The target is the cyclic nucleotide-binding domain-containing protein from Desulfocapsaceae, and the binder is a 66-residue minibinder.

Target sequence: MSWSQENGNRPVPELQQNLEILKEVPFFEGFPPEVMKLLAYLSVRGDYEEGDILFETGDDPGIAFAVVTGELAVYREGNKGEERLRSYNQGEFLGTFSLIGPMPSLFTMKATTTTRLLIVNREQFSKVMDQHKELGPLLRKAILKQLRRWEQANIEELESCCLQKVGVTLL

Starting binder sequence: MDDDAEEWMLIIIDILFGMMYFAAKSGKNPKKYRKEIKKAIDELEEMIDKIDKEEEEEEKKKKKKK

The two are predicted to dock like this:
């Protein structure tokens, strides 16, 4: 269980669970505890059923999110109908670049089973960063680290999964 | 100052998005563009380092005035 905990006979409060989830996201490494608590407070849970669409090709989702439980997948429209390209499971945090600016999706994302997400909204993230402008250097380094992770993880996959793999990793 | 930093972040995102589209359109041999992508990210890192250094020096000047 990477993100959900129970302390003996008592469940961990949701706010504390959100905080623990966000603290393990590499993008937020080094963020001050008070900023992390604020992000956890502003984050919301989203519940989806199998087949629910989170966003479609061309949409600007405006969110980043963690898969708390369940599974998501991305799809593209092909000549023989909709094609499933890749899935994302518990422990993955997606959509980081959508927090920084508009990021129209190249694919449609759906829940493939009952799925719970922890969602960080771009608008609220931007307000937090505006209130903590001293974090500018940290944020710039976090963005650069995310670009390096993308470079390392996804350049080799372009040959085996052309457009779909490239677009998915921007999530 | 904050306007400059925000503007640079948006430029980085535009470059990243363009690099994603370019790599996807090239299709058949993505390794061919690995060096160019790495070089672009290295240049962005250098630009970010310059911005951070300038902000750090400006903060030192503000502290000396107080």

The structures and the binding effects described here were all computed; none was measured.

## Trial 1: M19L

The first variant carried a single mutation in helix 1 of the binder, M19L. The methionine had only grazed the target's W150. The change was predicted to boost binding, and L19 entered the current lead. The contacts do not explain why: L19 held no steady contact of its own, the binder shifted in its site, and K38 in helix 2 lost its packing against the target's E151.

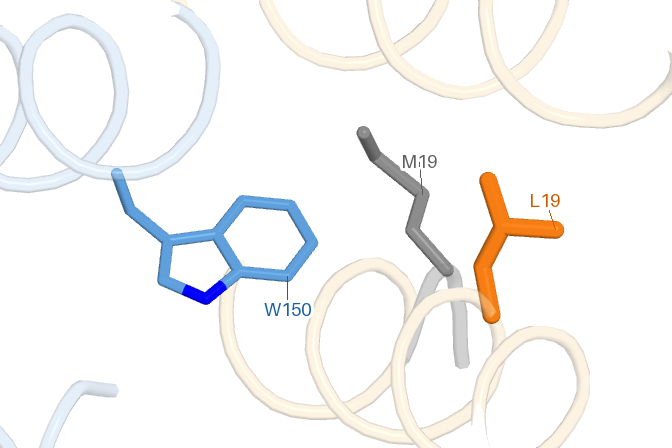
Close-up of M19L beside the target's W150, with the old side chain in gray, the new one in orange and the target's residues in blue. Only one of the repeated predictions is pictured each time, with dashes for its possible hydrogen bonds; the description keeps to bonds found in a majority of the models.

## Trial 2: M20A/K25H/R34V/E45Q

Two mutations fell in helix 1 and two in helix 2. M20 lay lightly against the target's L171, and K25 touched nothing steadily. R34 packed against I155 and L158, while E45 packed on L144 and formed a salt bridge with R148. Predicted affinity was lower, so the current lead stayed. A20 made only slight contact with L106 and L170, V34 kept I155 but not L158, and Q45 kept L144 without the salt bridge. Losing a charge opposite an arginine probably hurt, though the four changes cannot be separated.

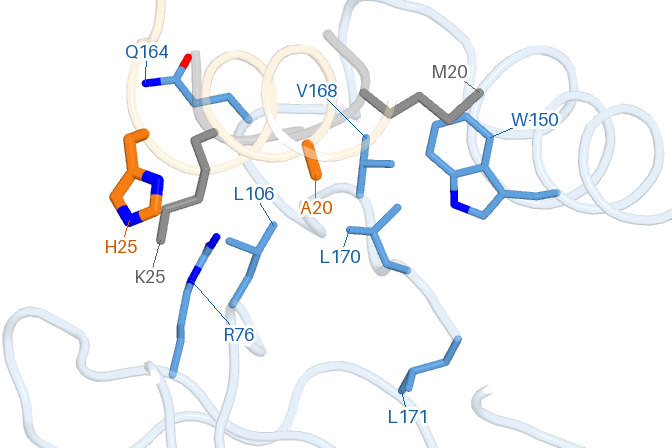
Close-up of M20A and K25H, with the target's R76, L106, W150, Q164, V168, L170 and L171.

## Trial 3: D3K/K38P/I51K/E55S

D3, near the start of helix 1, lay close to the target's K133. In helix 2, K38 brushed E151, I51 packed on R140, and E55 formed a salt bridge with R140. This variant was strongly disfavored by the calculation and was dropped. P38 did pack on E151, but K3, K51 and S55 had no steady contacts. The likeliest reason is electrostatic: two lysines were placed near basic target residues, and an acid that paired with R140 was gone. Proline within a helix is also a common source of strain.

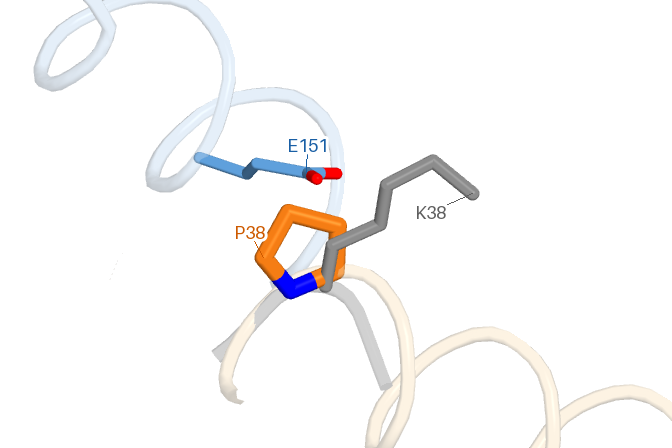
Close-up of K38P beside the target's E151.

## Trial 4: M20Q/G27A/Y33F/K38R

M20 and K38 still made only light contact, with L171 and E151. G27, in the loop between the helices, just reached Q164, and Y33 in helix 2 had no steady partner. The combination was predicted to bind more tightly, and all four mutations were carried forward. The Q20 side chain hydrogen-bonded to the backbone of P104 and packed on L106 and L170. F33 packed on N154 and L158, and R38 formed a salt bridge with E151. W8 also gained packing on L139 and R140. A plausible reading is that polar, aromatic and charged side chains each found a suitable partner, but their shares are unknown.

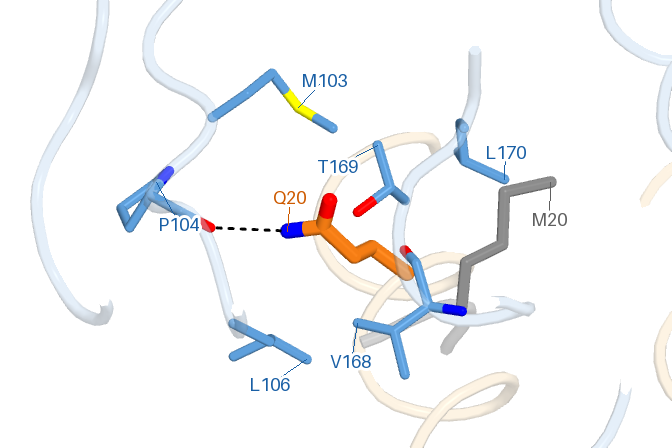
Close-up of M20Q, the old binder laid onto the new pose, with the target's M103, P104, L106, V168, T169 and L170.

## Trial 5: I12R/L16F/F33W/E55D

I12 packed on the target's R140 and I143, and L16 on F97, M103 and L147, both from helix 1. In helix 2, F33 covered N154 and L158, and E55 paired with R140. Predicted affinity was much lower, and the current lead was unchanged. R12, F16 and W33 all lacked steady contacts, whereas D55 kept its salt bridge. The binder also shifted, costing W8, I13 and Q20 some of their packing. Placing a positive charge at position 12, near R140 and among hydrophobic residues, probably contributed.

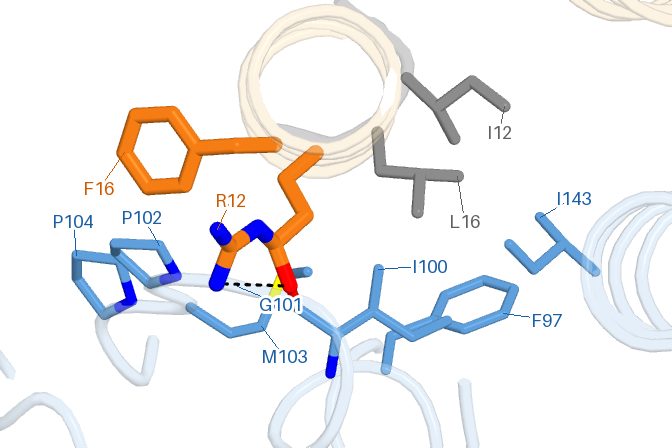
Close-up of I12R and L16F, with the target's F97, I100, G101, P102, M103, P104 and I143.

## Trial 6: A27M/D52Y

A27, in the loop, lay lightly against the target's L163, and D52, late in helix 2, formed a salt bridge with R140. The pair of mutations was predicted to diminish binding severely, and neither was kept. The model could not place this variant reliably, so its new contacts cannot be read. Removing the negative charge facing R140 is a reasonable suspect, but the larger loop residue may have mattered too.

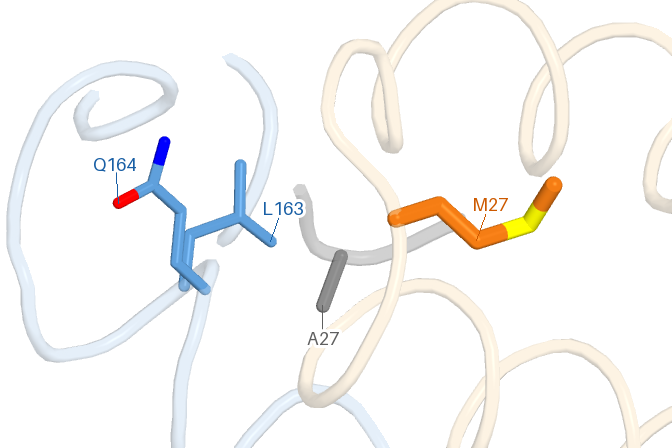
Close-up of A27M, the variant laid onto the earlier design's pose, with the target's L163 and Q164.

## Trial 7: D2N/R34V/E45V/E55Y

Three of these mutations removed acids: D2 paired with the target's K133, E45 with R148, and E55 with R140. The fourth replaced R34, which packed on I155. The variant was predicted to bind far more weakly, leaving the current lead in place. Here too no dependable pose emerged, so nothing can be said of the new side chains' contacts. The shared feature is the loss of three negative charges from a basic surface, which probably weighed heavily.

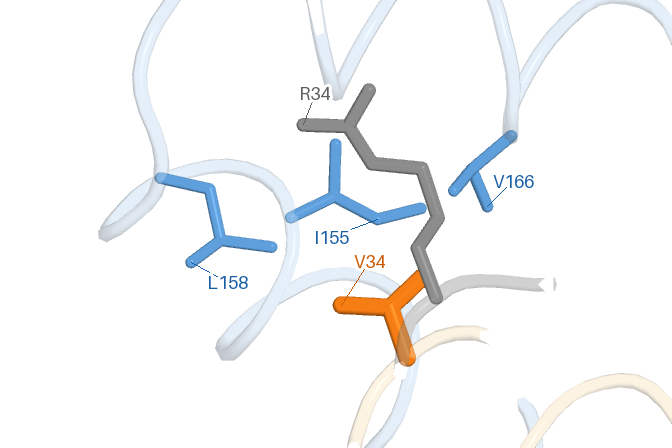
Close-up of R34V, with the target's I155, L158 and V166.

## Trial 8: K28G/K31A

K28, in the loop, and K31, at the start of helix 2, had no steady contact with the target. Predicted affinity was essentially unchanged, and the current lead stayed. G28 and A31 were equally detached, although W8 lost its packing on L139. Both positions appear to lie outside the working interface, which would account for the flat result.

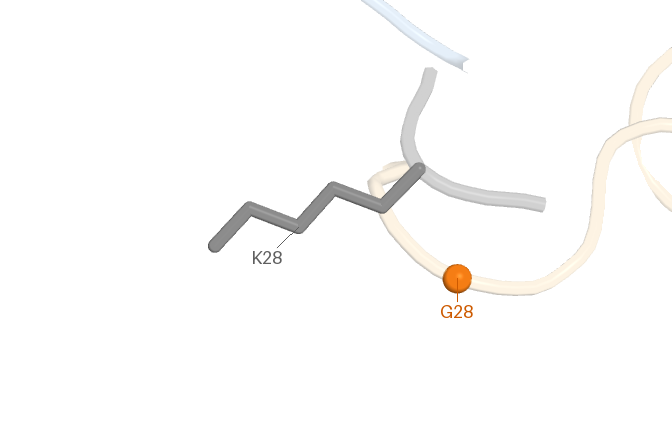
Close-up of K28G, the old binder laid onto the new pose, with no target residue close enough to be drawn.

## Trial 9: A23S

A23, in the second half of helix 1, packed on the target's W150, and here it alone was mutated. The calculation found next to no difference, so alanine was retained. S23 packed on the same tryptophan. The two side chains are similarly small, which probably explains why the exchange was tolerated.

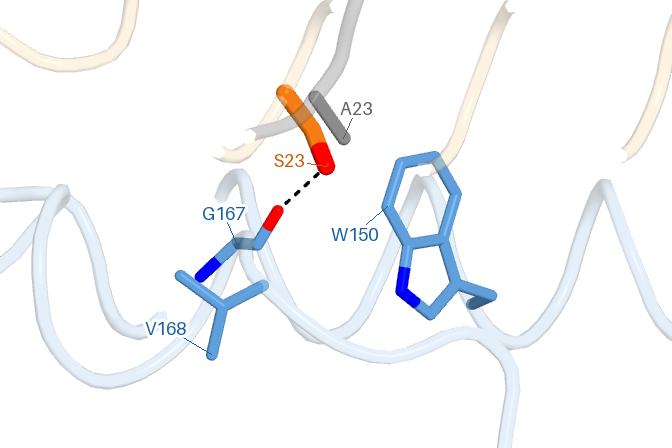
Close-up of A23S, with the target's W150, G167 and V168.

## Trial 10: L16V/I37Q

L16 packed on the target's F97, M103 and L147 from the middle of helix 1, and I37 packed on W150 from helix 2. The double variant was favored by the calculation and became the current lead. V16 kept F97 and L147, while I13 gained packing on F97 and M103. Q37 stayed on W150, added E151 and hydrogen-bonded to N154. Glutamine can satisfy a polar neighbor where isoleucine cannot, a likely benefit, though V16 may have helped as well.

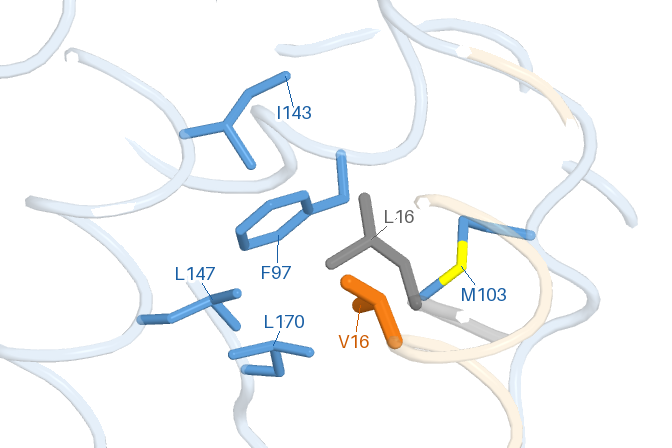
Close-up of L16V, with the target's F97, M103, I143, L147 and L170.

## Trial 11: W8Y/M9I/P30L/R34Q

In helix 1, W8 packed on the target's L139, R140 and I143, and M9 on I100. In helix 2, P30 covered L158 and L163, and R34 covered L158. This variant was predicted to bind much more weakly and was set aside. L30 and Q34 kept the contacts of their predecessors, but Y8 and I9 lost theirs, and Q37 lost both E151 and its hydrogen bond to N154. The fault therefore seems likelier to lie in helix 1, where smaller or differently shaped side chains gave up hydrophobic contact.

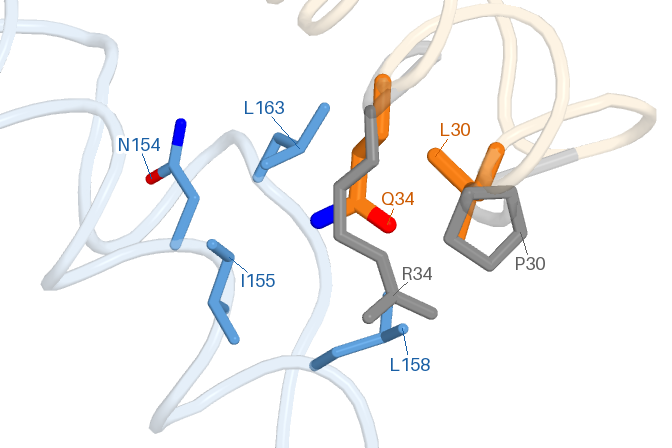
Close-up of P30L and R34Q, with the target's N154, I155, L158 and L163.

## Trial 12: L19A/I41V

L19 now packed on the target's W150, and I41, in the middle of helix 2, on L147, R148 and E151. Trimming both was heavily disfavored by the calculation, and the current lead held. A19 still reached W150 and V41 still reached L147 and R148, but E151 was lost, as were contacts made by W8 and I13. Less hydrophobic bulk at the interface is the probable cause.

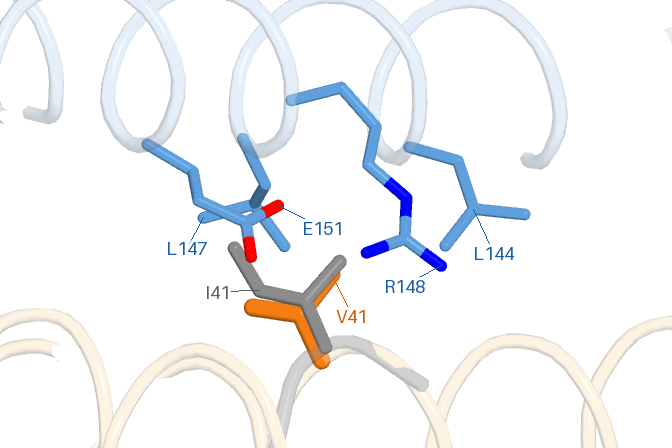
Close-up of I41V, with the target's L144, L147, R148 and E151.

## Trial 13: F33Y/R34E/E45Q/E55L

All four mutations lay in helix 2. F33 packed on the target's W150 and L163, and R34 on L158. E45 packed on L144 and paired with R148, and E55 paired with R140. Predicted affinity was lower, and none of the changes was adopted. Y33 hydrogen-bonded to N154, and Q45 to R148, but two salt bridges had gone and L55 only grazed R140. W8 also lost L139 and R140. The new hydrogen bonds apparently did not make up for the missing charge pairs.

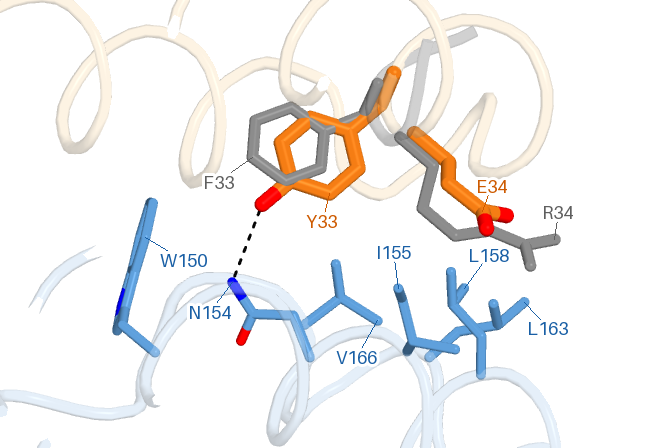
Close-up of F33Y and R34E, with the target's W150, N154, I155, L158, L163 and V166.

## Trial 14: E6K/D42E/L44Y/I48G

E6, in helix 1, formed a salt bridge with the target's K133. In helix 2, D42 paired with R148, L44 lay near L147, and I48 packed on R140. The variant was predicted to diminish binding greatly, so the current lead remained. It had no trustworthy pose, and the individual effects are hidden. K6 would be expected to repel K133, and glycine both removes a side chain and loosens a helix; either could have done harm.

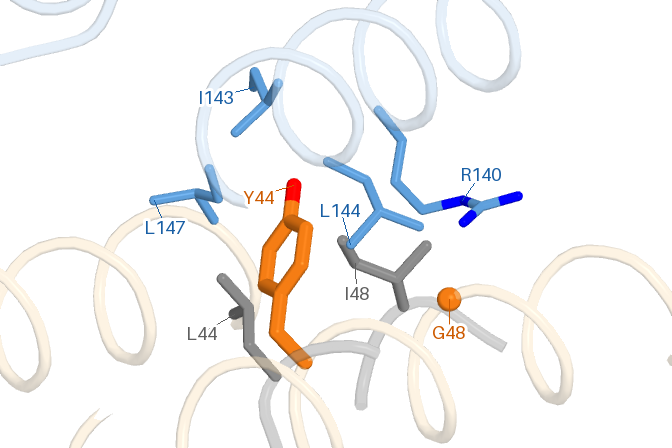
Close-up of L44Y and I48G, with the target's R140, I143, L144 and L147.

## Trial 15: I12V/I15T/Y21K/R34L

Three mutations were in helix 1: I12 lightly touched the target's I143, I15 had no steady contact, and Y21 skimmed L106. In helix 2, R34 packed on L158. The set was predicted to boost binding, and all four became part of the current lead. V12 packed on F97, I100 and I143, and L34 on N154, I155 and L158, while T15 and K21 had no steady contacts. Better hydrophobic matching at positions 12 and 34 is the likely source, although the four were never separated.

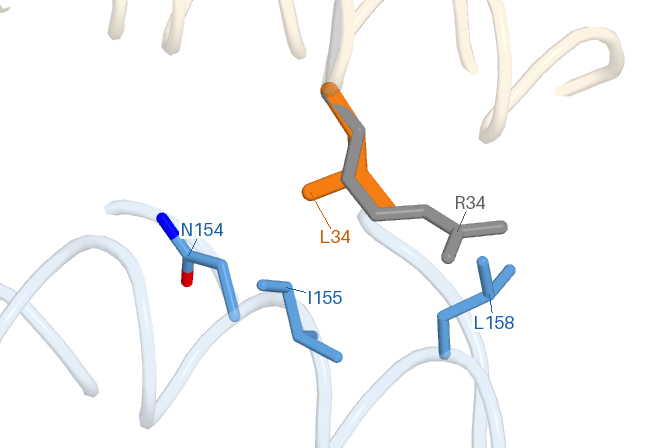
Close-up of R34L, with the target's N154, I155 and L158.

## Trial 16: I13L/A24F

I13 packed on the target's F97, I100, G101 and M103, and A24, further along helix 1, had no steady contact. Predicted affinity hardly moved, and the current lead stood. L13 kept all four contacts, as expected for a side chain of the same size and polarity. F24 packed on R76, L85, L106 and F107, yet V12 lost I100 and Q37 lost N154, which may have offset the gain.

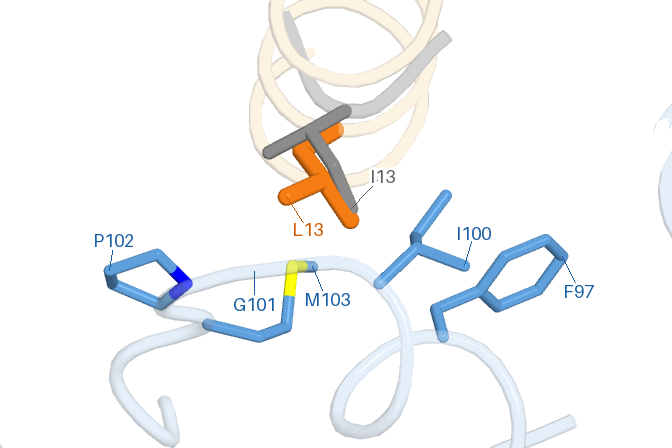
Close-up of I13L, with the target's F97, I100, G101, P102 and M103.

## The final design

The overall best was the variant from trial 15, predicted to bind far more tightly than the starting design.

Final binder sequence: MDDDAEEWMLIVIDTVFGLQKFAAKSAKNPKKFLKEQRKAIDELEEMIDKIDKEEEEEEKKKKKKK

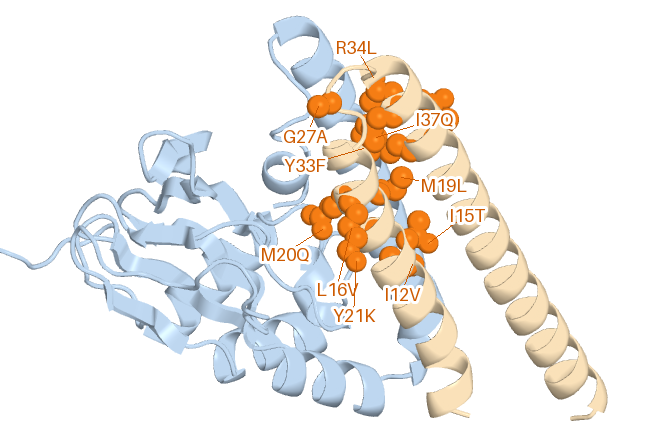
The whole final complex, with the target in pale blue, the binder in pale orange and the side chains that differ from the start as orange spheres.

## What this target wants from a binder

The predictions favor a hydrophobic helix 1. W8, M9, V12, I13 and V16 cover the target's F97, I100, L139, I143 and neighboring residues. Arginine at 12 and phenylalanine at 16 appeared together in a much weaker variant, whereas valine at both positions entered the lead. Leucine at 13 seems acceptable. Position 19 favors leucine over methionine, and Q20 suits the mixed surface around P104 and L106.

Helix 2 needs two kinds of side chain. F33, L34 and I41 supply hydrophobic packing around N154, L158 and L147, with Q37 adding a hydrogen bond to N154. Acids at 42, 45, 52 and 55 face the target's R140 and R148, and every variant that neutralized one of them was predicted to be weaker, always alongside other mutations. R38 suits E151, the acidic exception.

What to avoid, then, is adding positive charge near the target's arginines and K133, removing those acids, or cutting back the hydrophobic side chains. Positions 28 and 31 look free to vary, and 23 accepts alanine or serine. Most of these lessons come from combined mutations, so single changes would be the natural way to test them.